A helical minibinder against a DUF695 domain

The starting design is a 65-residue minibinder with two helices and a charged tail, set against a DUF695 domain-containing protein from Cytophagales. All structures and binding effects described here come from a prediction model, and none from the bench.

Target: MSLISAKNFISLWKSVFNPDLLKEESLLSKYLNSNLWTHYIFKESDIINRIKETFDLRYRAEEYKIDAAFAPNKNLSEISSLVPSDEFFPPCYSIILEHENNIKDCWREMSKLTHYKARLKVLVCYKDYDESISEEGITNRYLKDFEAIVRESNTHYCENPETEYLMIIGQRNKEGLNWRIDSFSVK

Starting binder: MSRNEKLLAFAIALVKQRIKDNPGDPEKQKRLKKFLKKLQRMFEEARKRDGDDDDYDRRYRDRDF

The first helix lays Phe10, Ala11 and Leu14 against a patch that includes target Leu22, Leu28, Tyr31 and the Arg172 to Gly176 stretch. The second helix meets target Glu25, and the tail reaches target Lys104, Asp130 and Tyr142. Each step mutates the best design so far, called the incumbent.

The first step, Phe10→Gln + Asp57→Tyr, comes out far behind in the prediction, with no reliable pose. Phe10 rested against target Leu22, Tyr31 and Arg172, and a polar amide is probably a poor substitute for its ring, though the tail mutation may contribute.

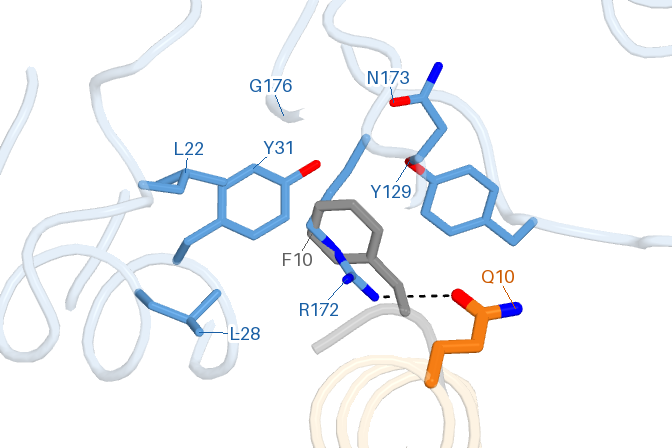
Phe10→Gln near target Leu22, Tyr31 and Arg172, with the old side chain gray, the new one orange and target residues blue. These views use one predicted model apiece and draw its polar contacts as dashes; the text counts only contacts that most of the models share.

Ala13→Met + Arg18→Tyr also lands far behind, and the model cannot place it with confidence. Ala13 only grazed target Lys174, while Arg18 hydrogen-bonded to the backbone of target Lys23. Either mutation could be responsible.

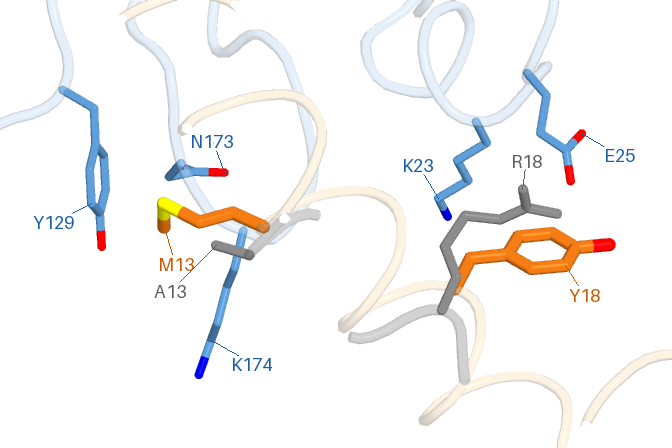
Ala13→Met + Arg18→Tyr, overlaid on the incumbent's pose, near target Lys23 and Lys174.

With Phe10→His + Gln17→Ser, the prediction falls far behind and the pose is again uncertain. Gln17 hardly met the target, so suspicion falls on position 10, where histidine is smaller and more polar than phenylalanine.

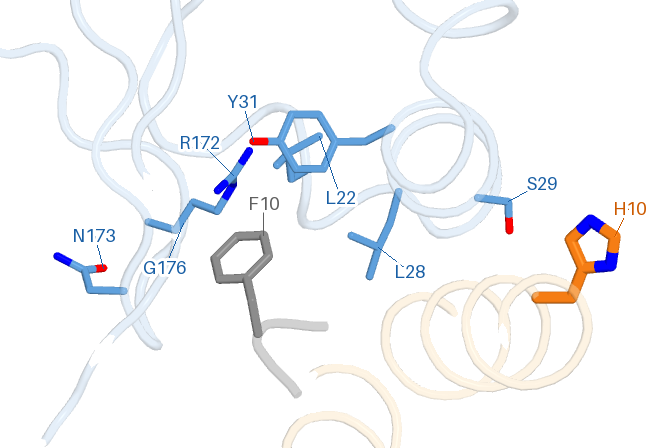
Phe10→His, overlaid on the incumbent's pose, near target Leu22, Tyr31 and Arg172.

Arg18→Gln + Leu32→Arg ends far behind too, without a dependable pose. Both original residues touched the target, at Lys23 and Glu25 respectively. An arginine near that glutamate looks attractive on paper, but no salt bridge can be inferred here.

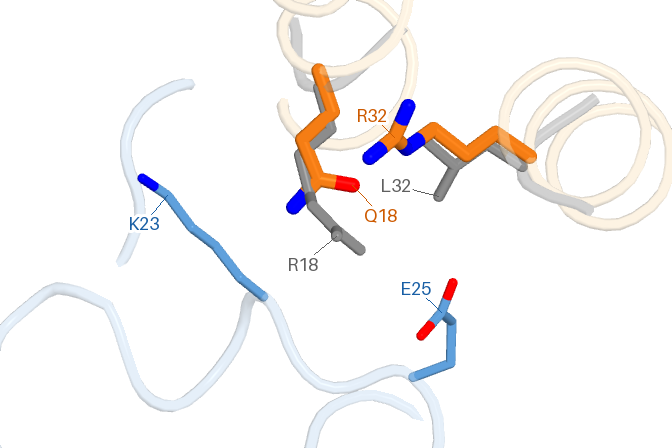
Arg18→Gln + Leu32→Arg, overlaid on the incumbent's pose, near target Lys23 and Glu25.

Phe10→Trp + Arg18→Trp comes out ahead in the prediction and becomes the incumbent. Trp10 keeps target Tyr31, Arg172 and Gly176, trades Leu22 for Leu28 and Tyr129, and hydrogen-bonds to the Asn173 backbone. An indole offers both a broad nonpolar face and an NH donor, which plausibly suits this site. Trp18 gives up arginine's hydrogen bond but spreads across target Leu22, Lys23, Glu24 and Leu28. The credit belongs to the pair.

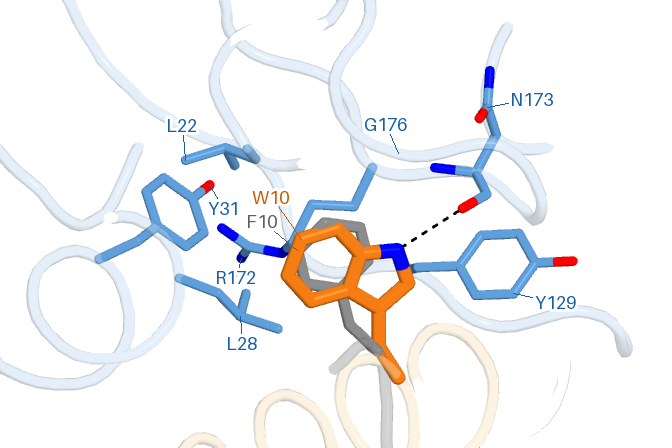
Phe10→Trp among target Leu28, Tyr31, Tyr129, Arg172 and Asn173.

Arg61→Asn + Arg63→Phe moves ahead of that design, and the pose shifts. Arg61 had formed a salt bridge with target Asp130, whereas Asn61 hydrogen-bonds to the target's Tyr31 backbone and to Ser34. Position 63, previously without a steady partner, now lies against target Leu32, and its main chain bonds to that residue and Asn33. The tail seems to have found a better anchorage, and both mutations join the tryptophans in the incumbent.

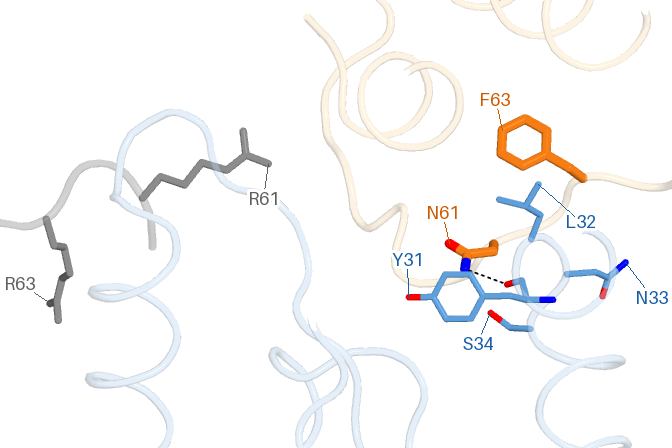
Arg61→Asn + Arg63→Phe beside target Tyr31, Leu32, Asn33 and Ser34, with the old binder overlaid on the new pose.

Asn4→Tyr + Leu39→Ile comes out behind. Tyr4 brushes target Leu32 and Ile39 sits more firmly on it than leucine did, but the pose moves and Trp10 loses the contact with target Leu22 that it had regained. Local gains may be costing fit elsewhere.

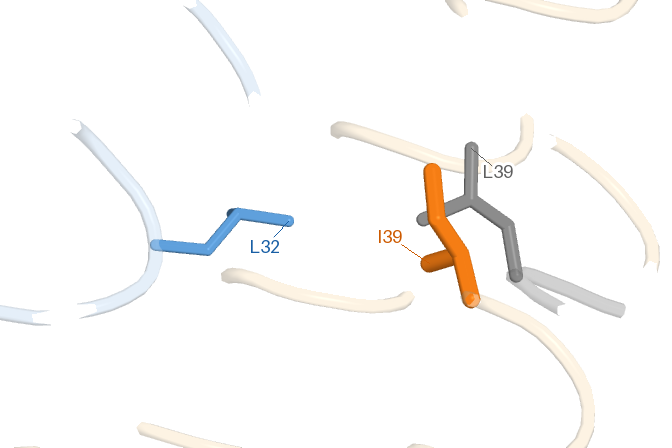
Leu39→Ile next to target Leu32.

Gln17→Arg + Glu45→Arg finishes about level, so the incumbent stays. Arg17 gains a salt bridge to target Glu175, while position 45 remains out of contact. Exposed ion pairs often add little, since water already solvates both partners well.

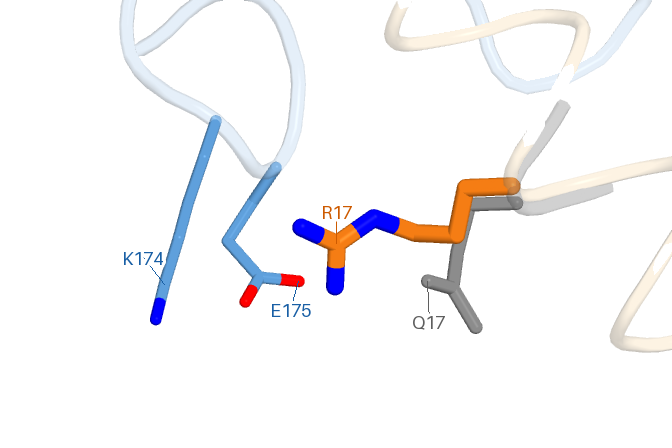
Gln17→Arg near target Lys174 and Glu175.

The prediction puts Leu7→Ile + Leu14→Met behind. Leu7 lay against target Leu32 and Arg172, which isoleucine only skims, and Met14 keeps target Gly176 but loses Glu175. Both swaps preserve hydrophobicity, so shape probably matters here.

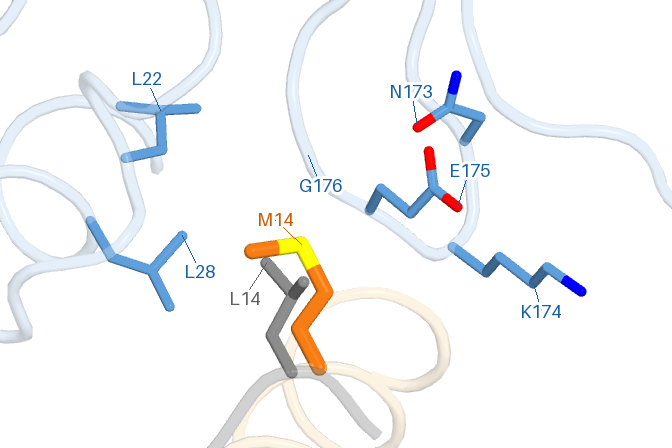
Leu14→Met near target Glu175 and Gly176.

Leu14→Ser + Leu32→His drops far behind. Serine loses leucine's contacts with target Glu175 and Gly176, and the pose shifts. The binder's His32 hydrogen-bonds to target Glu25, where leucine simply rested, but that does not rescue the pair.

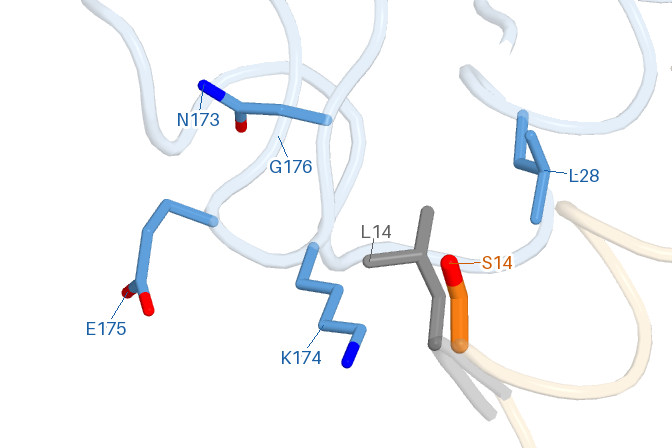
Leu14→Ser near target Glu175 and Gly176.

Lys6→His + Asp64→Ser draws roughly even and is not kept. His6 retains target Tyr129 while letting go of Glu131, and position 64 only grazes target Asn33 with either side chain. Both sites appear to have some latitude.

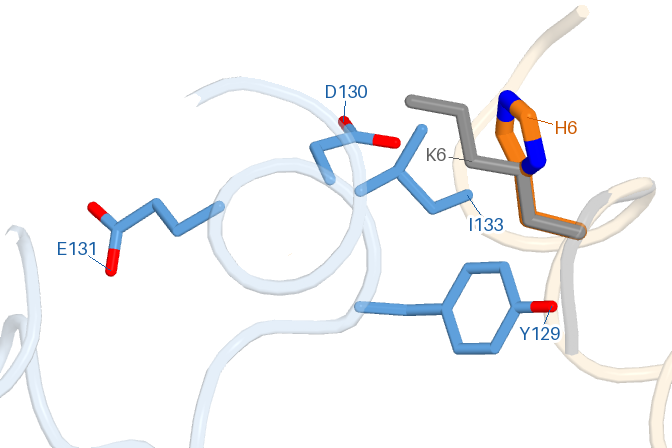
Lys6→His beside target Tyr129 and Glu131.

Leu14→Glu + Arg59→Tyr comes out far behind in the prediction. Neither new residue finds a steady partner, and in the shifted pose Trp10 loses its hydrogen bond to target Asn173. Tyr59 forfeits arginine's links to target Asn102 and Asp105. Glu14 puts an acid where leucine touched target Glu175, so repulsion may add to the lost packing.

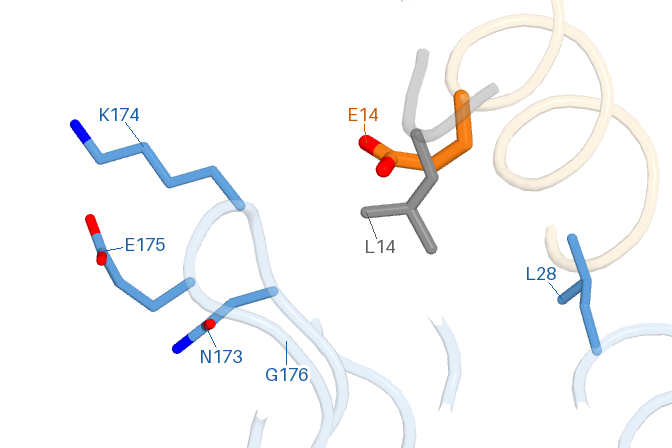
Leu14→Glu near target Asn173, Glu175 and Gly176.

Trp18→Leu + Arg59→Asp is about level with the incumbent, which stays. Leu18 keeps only target Lys23 from tryptophan's broad footprint, and Asp59 replaces a salt bridge to target Asp105 with a like charge nearby. The contacts do not explain this tolerance. It does suggest that neither Trp18 nor Arg59 is essential, and that position 14 mattered more in the previous step.

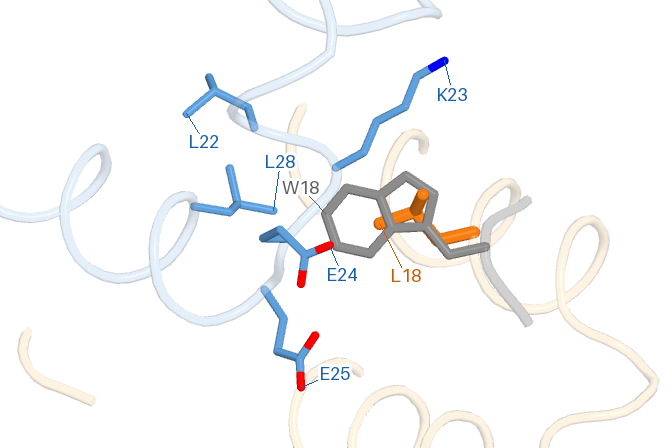
Trp18→Leu beside target Leu22, Lys23, Glu24, Glu25 and Leu28.

Asn61→Met + Phe65→Ile falls behind. Methionine has no amide to offer, and the hydrogen bonds to target Tyr31 and Ser34 disappear. Ile65 keeps target Ser29 but loses the Leu32 contact that phenylalanine made. Both changes probably loosen the tail.

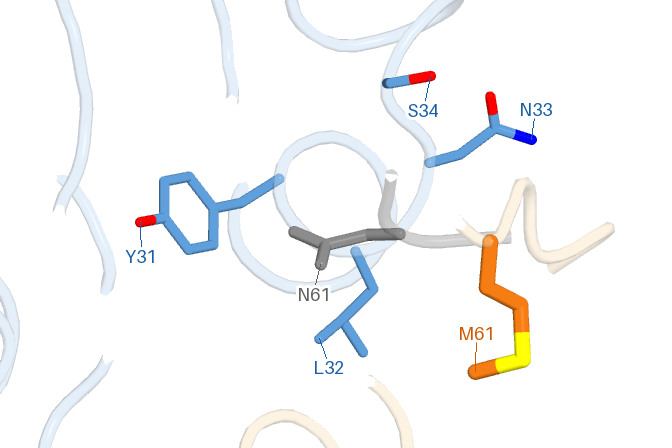
Asn61→Met beside target Tyr31, Leu32, Asn33 and Ser34.

Phe35→Arg + Arg59→Lys trails by a wide margin. Arg35 hydrogen-bonds to the target's Glu25 backbone and Ser29 but abandons Leu28, and as the pose moves, Asn61 loses its bond to target Tyr31. Lys59 has no steady contact. Since position 59 tolerated aspartate, the missing ring at 35 is the likelier cause.

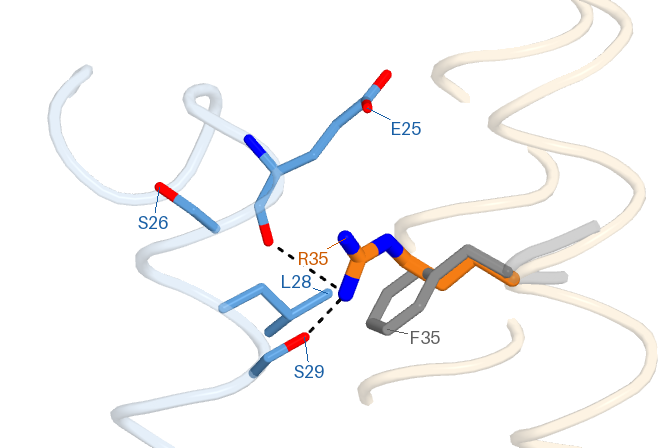
Phe35→Arg near target Glu25, Leu28 and Ser29.

For Tyr60→Gln + Phe65→His, the prediction comes out behind, with a shifted pose. Tyr60 had hydrogen-bonded to target Glu100 and leaned on Asn101, while Phe65 covered target Ser29 and Leu32. Neither replacement holds a steady contact, which suggests these larger rings help seat the tail.

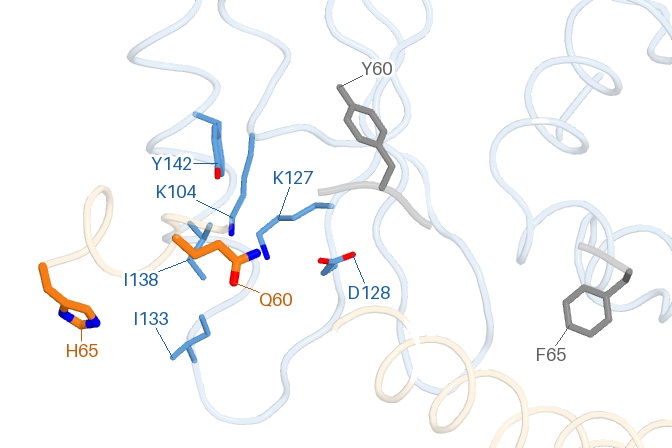
Tyr60→Gln + Phe65→His, with the old binder overlaid on the new pose and target Lys104, Asp128, Ile133 and Tyr142 drawn.

Lys6→Arg + Asp64→Pro also finishes behind. Arg6 leaves target Tyr129 and Glu131 for a salt bridge with Asp128, but comes close to the target's positive Lys104. Proline restricts the backbone between Phe63 and Phe65, and either change could drive the accompanying shift in pose.

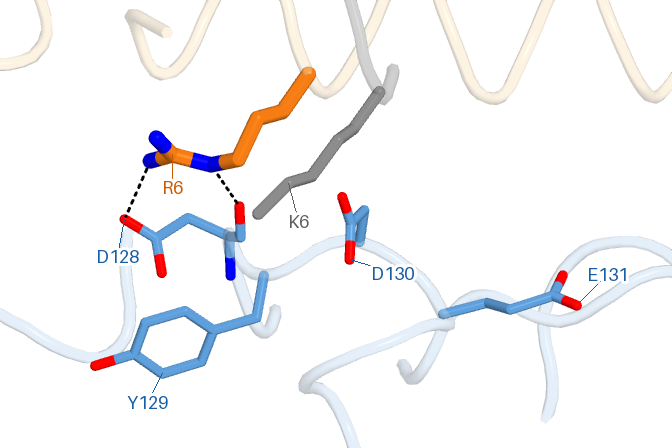
Lys6→Arg near target Asp128, Tyr129 and Glu131.

The best design overall carries Phe10→Trp + Arg18→Trp + Arg61→Asn + Arg63→Phe. It comes out far ahead of the start in the prediction, with a confidently modelled interface.

Final binder: MSRNEKLLAWAIALVKQWIKDNPGDPEKQKRLKKFLKKLQRMFEEARKRDGDDDDYDRRYNDFDF

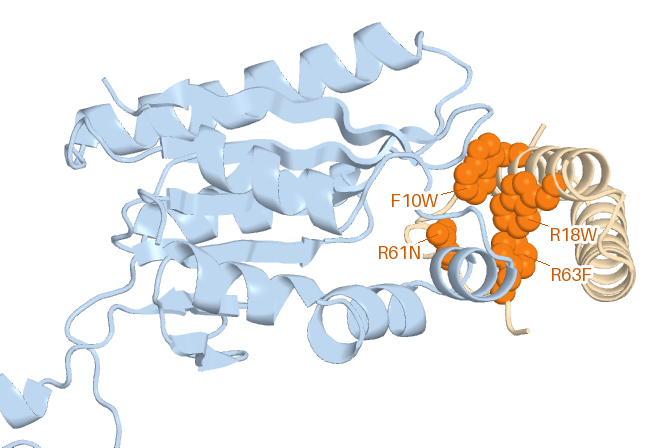
The final complex, with the target pale blue, the binder pale orange and the mutated side chains as orange spheres.

On the first helix, the predictions favor tryptophan at binder position 10, against target Leu28, Tyr31 and Arg172 and bonded to the Asn173 backbone, flanked by leucines at 7 and 14. Position 18 accommodates tryptophan or leucine. On the second helix they favor Phe35 over target Leu28 and Ser29, with Leu32 against target Glu25. In the tail, they favor a small polar Asn61 at target Tyr31 and Ser34, Phe63 and Phe65 on target Leu32, and Tyr60 reaching target Glu100.

Every mutation was tested in a pair, so individual preferences remain inferences. Still, the predictions argue against smaller polar residues at binder position 10, polar or charged ones at 14, 32 and 35, and trading close packing for an extra hydrogen bond or salt bridge.